# A minibinder for ejaculatory bulb-specific protein 3 from Agrilus

Target sequence: MRSAIVSLFLVFTIFTFNSLGDASDYSKRYEALDLDSILSNERILKNYINCFLDKGPCSPEARDFKKDIPVFIKSKCGDCTDVQRKVVLKASKFLIEKKPDEWKLLLSKYDPSGEYEAFLLGELKKQNS

Starting binder: NDDEIYSKLKLMFRLAPMMQEDGVDPDDLEAVKAYAIEFLVEDEGYDAQDLEDMFAEHKEDFKEEWEAN

Backbone model:
């Protein structure tokens, strides 16, 4: 049973690589993200949007989130934790409703095909149902 | 309330790099603090003394947030 030992090492390597801090770190960063304070202040929100659009400097936490945006788009939040999903949906709903011009700029950079927006609008309808 | 004030100040120290757009040196803790308090007073209507008291009471927490930038 030579394959069992090799399989154990491969599983261990994959497991440690995938689980080393990624999911836990993302949850802590998103739990620590004060989304209500960001969304309720137009100057703060503009700073975050400018960071995401490459039009201004990023805080370390905003830079981490910015790196995740393409991942969220490509996977349609398929790998999102419950916390990540709540943050993404709440922020997206606010931007669609209150900052549609900024929302369009973000989508033109990150979702040029429109596939993520179609998915997202479906998810937001489920919340209202 | 004190939890909101604490969270808002912590956010402002996290945003120190973004204060460069307004000419604030993000490596100058006293300038960052002054900007943060003025910002929260002007934009969100907090009391300046409440913000100063919160900073003094939890100074190490806010310095840690600032140093992590």
């Amino acid at each position: 049973m030579r394959s069992a030992i090799v399989s154990l090492f491969l599983v261990f390597t994959i497991f440690t690589f995938n689980s080393l801090g990624d999911a836990s770190d993302y949850s802590k960063r998103y739990e620590a993200l004060d989304l209500d304070s960001i969304l309720s202040n137009e100057r703060i929100l503009k700073n975050y949007i400018n960071c995401f659009l490459d039009k201004g400097p990023c805080s370390p936490e905003a830079r981490d989130f910015k790196k995740d945006i393409p991942v969220f788009i490509k996977s349609k939040c398929g790998d999102c934790t419950d916390v990540q999903r709540k943050v993404v949906l709440k922020a997206s709903k606010f931007l669609i409703e209150k900052k549609p011009d900024e929302w369009k700029l973000l989508l033109s950079k990150y979702d040029p095909s429109g596939e993520y927006e179609a998915f997202l609008l479906g998810e937001l309808k489920k919340q209202n149902s | 309330n004190d939890d909101e004030i604490y969270s808002k100040l912590k956010l402002m120290f996290r945003l120190a790099p973004m204060m460069q757009e307004d000419g604030v040196d993000p490596d100058d803790l006293e300038a960052v603090k002054a900007y943060a308090i003025e910002f929260l007073v002007e934009d969100e209507g907090y009391d300046a003394q409440d913000l100063e008291d919160m900073f003094a009471e939890h100074k190490e927490d806010f310095k840690e947030e600032w140093e992590a930038n």

Every structure and outcome here is a computed prediction, and none has been confirmed by experiment.

## The binder's first and second helices

We begin with K8Q, and the design ranks far lower. Lys8, on the binder's first helix, rests against the target's Ser37. With glutamine there, the model cannot place the binder reliably. Glutamine is shorter and uncharged, so lysine's reach or its charge may matter at this spot.

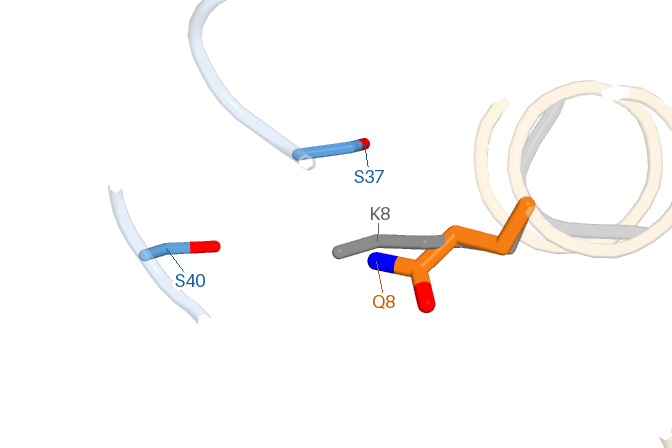
K8Q is laid onto the parent's pose near target Ser37 and Ser40, with the old side chain gray, the new one orange and target residues blue. In every panel, a dashed line is a polar contact in that particular model; a bond that most other predictions lack is treated as absent in the text.

Round two tries F39K, and predicted binding is greatly reduced. Phe39, on the second helix, lies against the target's Asn41, Arg43 and Ile44, while the lysine variant has no dependable docked position. We give up a broad nonpolar ring and bring a positive charge near an arginine, and either could be costly.

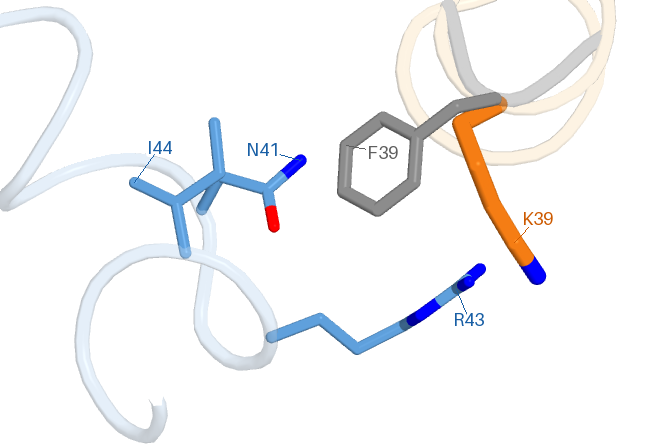
F39K is overlaid on the parent's pose beside target Asn41, Arg43 and Ile44.

Back on the first helix, L15Y is predicted to be damaging. The parent's Leu15 sits on the target's Ile44 and Tyr48, a natural setting for a hydrophobic side chain. Tyrosine adds both bulk and a polar hydroxyl, and the arrangement of the complex becomes uncertain.

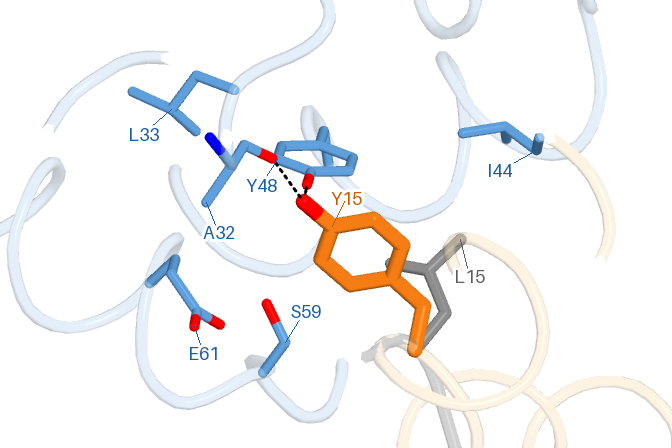
L15Y is shown with target residues including Ile44, Tyr48 and Ser59.

Round four combines R14M and P17V, and the pair ranks lower. In the parent, Arg14 leans on the target's Glu61, and Pro17 just grazes Pro57, Cys58 and Pro60. The variant gives no trustworthy pose. Losing a positive charge near a glutamate is a plausible cause, but replacing proline may also reshape the helix, and we cannot separate the two.

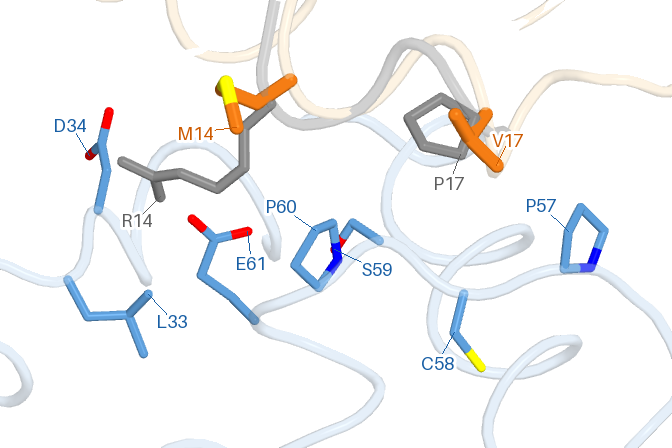
R14M and P17V appear with target Asp34, Pro57, Pro60, Glu61 and their neighbors.

With K8M and E21K together, predicted binding is sharply reduced. These mutations remove the lysine beside the target's Ser37 and reverse the charge of the residue lying on its Pro57. The model no longer settles on a complex. That fits a need for lysine at position 8, though either mutation could be responsible.

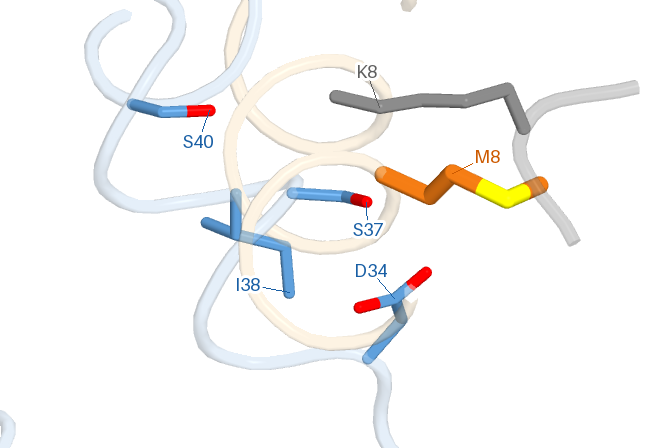
K8M is superimposed on the parent's pose near target Asp34, Ser37, Ile38 and Ser40.

## The nonpolar patch and its borders

In round six, L15F is predicted to be tolerated, ranking about level with the parent. Phenylalanine covers the target's Ile44 and Tyr48 just as leucine does. Elsewhere, the binder's Pro17 settles onto target Pro57, while its Met18 lets go of Cys58. So a ring can fit, which suggests that tyrosine's difficulty is its hydroxyl. With nothing gained overall, we keep leucine.

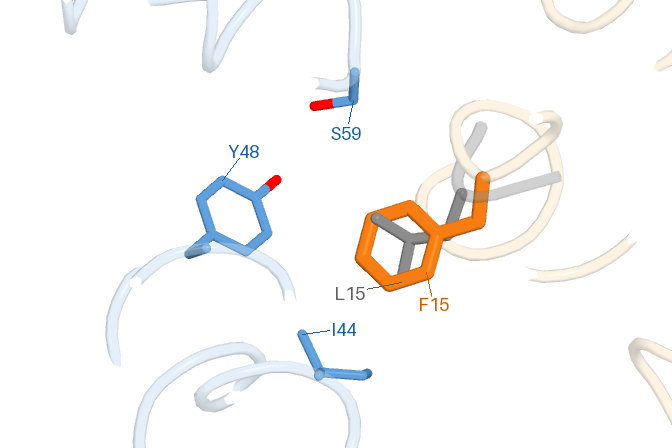
L15F is shown beside target Ile44, Tyr48 and Ser59.

Next come K8L and D43S, and this design ranks lower. The parent has Lys8 against the target's Ser37, and Asp43, on the second helix, in a salt bridge with the target's Arg43. Leucine cannot supply lysine's charged tip, serine cannot form a salt bridge, and the resulting pose is unreliable. We cannot divide the blame between them.

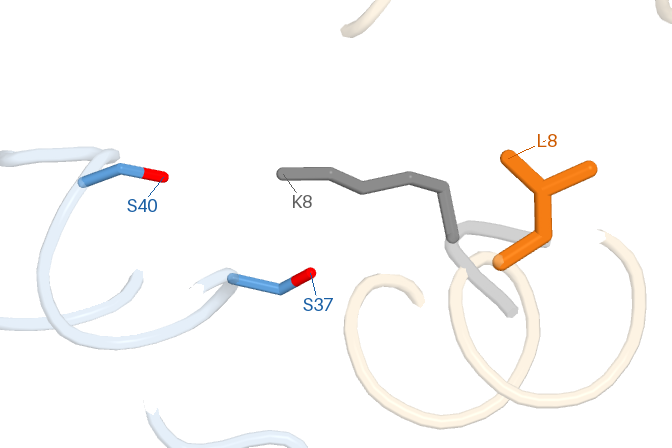
K8L is laid onto the parent's pose next to target Ser37 and Ser40.

A68N leaves predicted binding essentially unchanged. Ala68, on the binder's third helix, only brushes the target's Pro60, and asparagine makes no lasting contact at all. There seems to be little at stake here, and the parent stays.

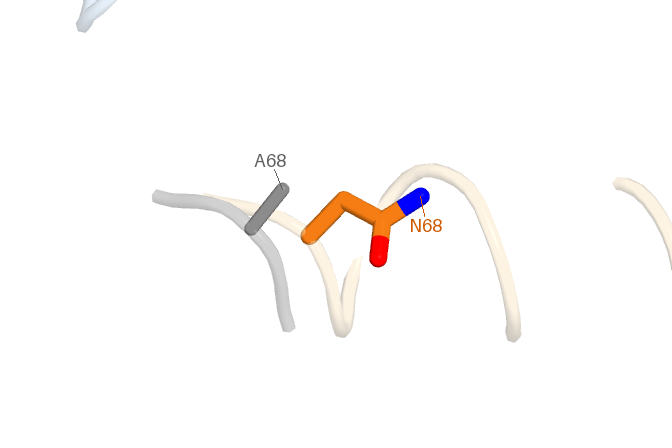
A68N is shown with no target residue close enough to draw.

Round nine pairs M18Y with E21L, which is predicted to be severely damaging. The binder's Met18 fits against the target's Asn47, Pro57 and Cys58, and Glu21 shares the contact with Pro57. After the change, the model cannot say where the binder sits. A rigid ring may crowd this site, or leucine may be a poor substitute for a polar side chain. Our parent is still the starting design.

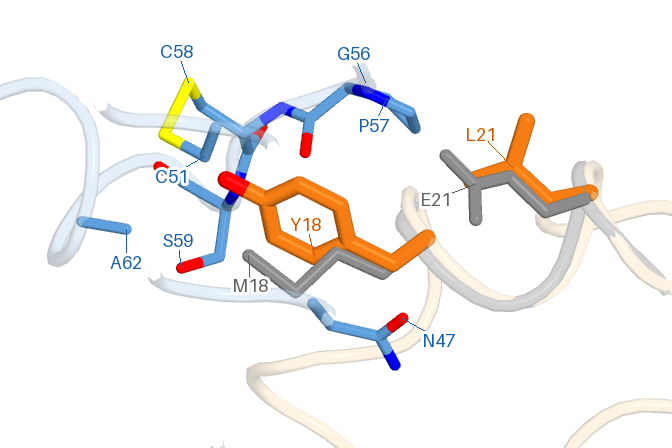
M18Y and E21L are overlaid on the parent's pose around target Asn47, Pro57 and Cys58.

## Where the first helix meets the target's helices and loop

Now we try R14K, and predicted binding is improved. Arginine lies against the target's Glu61; lysine keeps that contact and adds a salt bridge to Asp34. The binder's Leu11 also reaches target Ile38, and its Pro17 meets Ser59. Since the charge is the same, the gain probably comes from how the slimmer lysine places it between these acidic residues. This design becomes the parent.

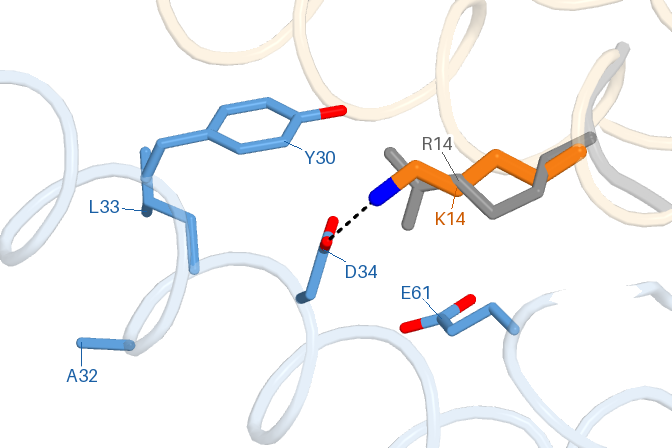
R14K is shown with target residues including Asp34 and Glu61.

On that background, L11Y ranks far lower. The binder's Leu11 nestles against the target's Ser37 and Ile38, and with tyrosine no convincing complex emerges. The likely reading is that this spot suits a compact hydrocarbon side chain and cannot take a long ring with a polar end.

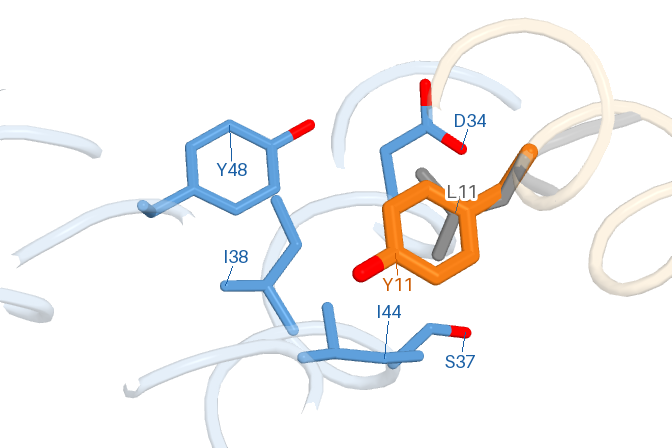
L11Y is superimposed on the parent's pose near target Ser37, Ile38, Ile44 and Tyr48.

In round twelve, E21Q is predicted to be advantageous. Glutamine stays on the target's Pro57, as glutamate does, and adds a hydrogen bond to Asn47. The two side chains are nearly the same shape, but the neutral amide can donate hydrogen bonds as well as accept them, which may explain the gain. We carry Gln21 forward.

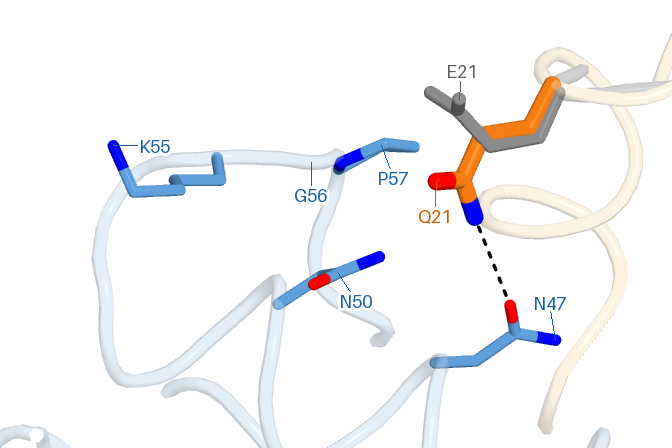
E21Q appears with target Asn47, Pro57 and nearby residues.

M18I then ranks higher than its parent. Methionine at this stage touches the target's Asn47, Tyr48 and Cys58; isoleucine touches Asn47, Pro57 and Cys58. Farther along the binder, Lys8 gains hydrogen bonds to target Ser40 and the backbone of Ser37, and Leu11 contacts Ile44. In exchange, Pro17 leaves Ser59 and Gln21 loses its bond to Asn47. The shorter, branched side chain may let the whole helix seat better, and it joins the parent.

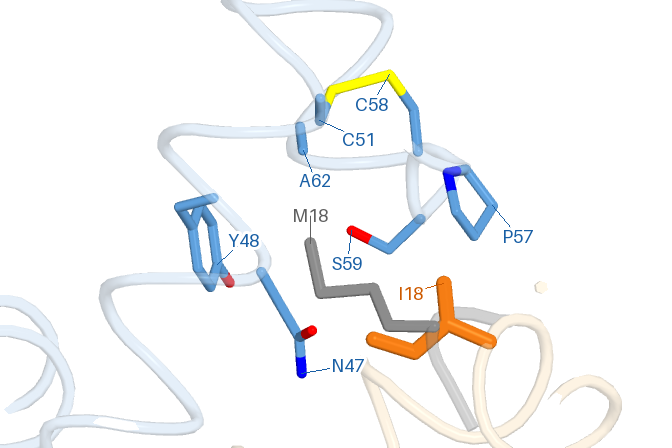
M18I is shown among target residues including Asn47, Tyr48, Pro57 and Cys58.

## The rim of the interface and the loop around Pro57

With E42Q, predicted binding is about unchanged. Glu42, on the binder's second helix, forms a salt bridge with the target's Arg43, whereas glutamine hardly reaches it. That bridge appears dispensable, perhaps because the binder's Asp43 is also available to pair with the arginine. We retain Glu42.

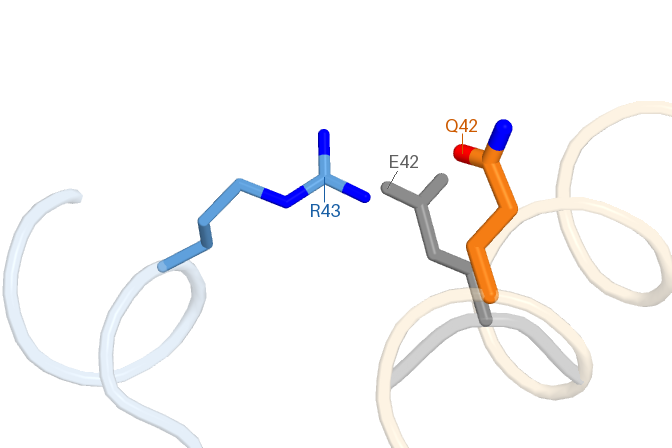
E42Q is shown next to target Arg43.

Round fifteen brings Q20E and W66Y together, and predicted binding is improved. Position 20 is on the first helix and position 66 on the third, and neither holds a steady contact with the target before or after. The binder's Gln21 does recover its hydrogen bond to target Asn47. The effect may be indirect, but the contacts do not show how it arises or which mutation deserves credit. Both pass into the parent.

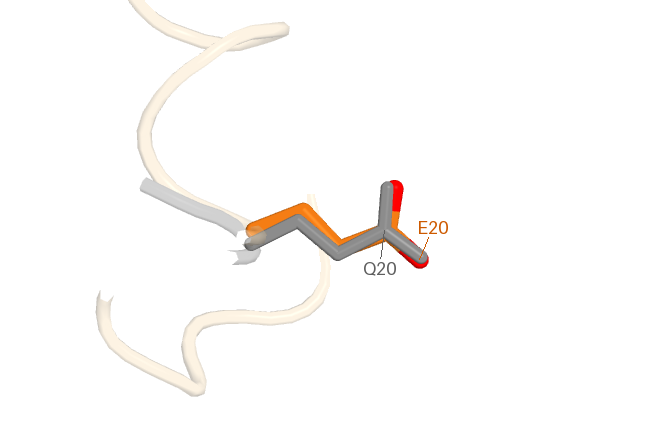
Q20E is shown without target residues, since none lies close enough.

Then I18L ranks lower. Isoleucine contacts the target's Asn47, Pro57, Cys58 and Ser59, while leucine keeps only Pro57 and Ser59. The binder's Ser7 gains hydrogen bonds to target Ser37 and the backbone of Leu33, but Gln21 loses Asn47 and Glu42 loses Arg43. These side chains are isomers, so the position of the branch seems to matter. Isoleucine stays.

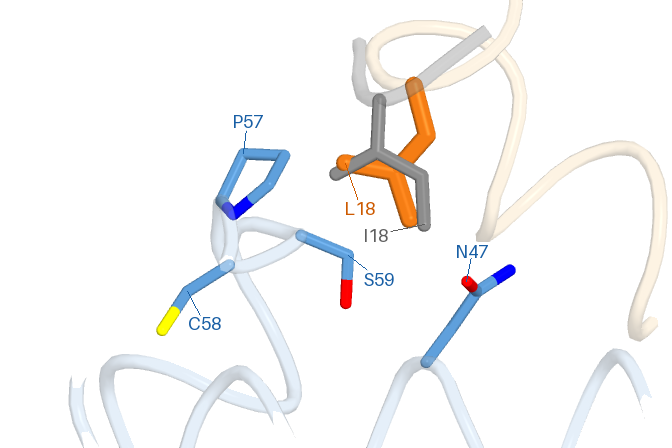
I18L appears with target Asn47, Pro57, Cys58 and Ser59.

## The whole interface

The best design carries R14K, M18I, Q20E, E21Q and W66Y. It ranks far higher than the starting binder, and its interface is predicted with confidence.

Final binder: NDDEIYSKLKLMFKLAPIMEQDGVDPDDLEAVKAYAIEFLVEDEGYDAQDLEDMFAEHKEDFKEEYEAN

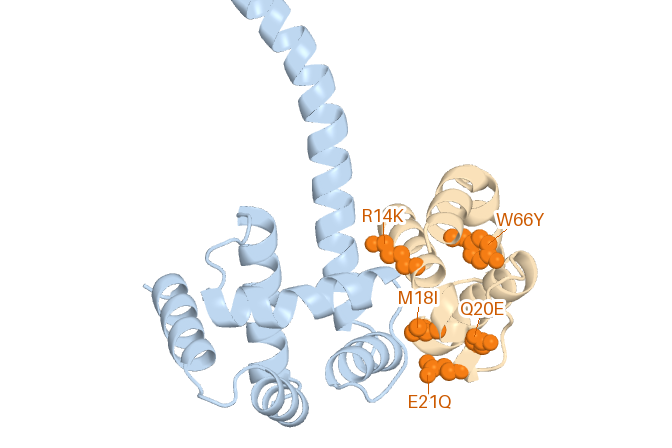
The final complex has the target in pale blue and the binder in pale orange, with side chains that differ from the start as orange spheres.

So what does this target want? The predictions favor a hydrophobic stripe along the binder's first helix. Leu11 covers the target's Ser37, Ile38 and Ile44, and leucine or phenylalanine at 15 covers Ile44 and Tyr48. At 18, against Asn47 and the loop from Pro57 to Ser59, isoleucine is preferred to methionine or leucine. From the second helix, Phe39 adds a ring against target Arg43 and Ile44.

Around that stripe, the predictions favor well-placed polar groups: Lys8 bonding to the target's Ser37 and Ser40, Lys14 bridging Asp34 and Glu61, and a neutral Gln21 facing Asn47. The binder's acidic residues 42 to 44 meet target Arg43 and Asn41, although the charge at 42 looks optional. Glu20 and Tyr66 are favored as a pair, without a direct contact to explain why.

The predictions argue against tyrosine at 11 or 15, lysine at 39, and giving up Lys8. Tyrosine at 18, methionine at 14 and serine at 43 also call for caution, though each appears only alongside another mutation.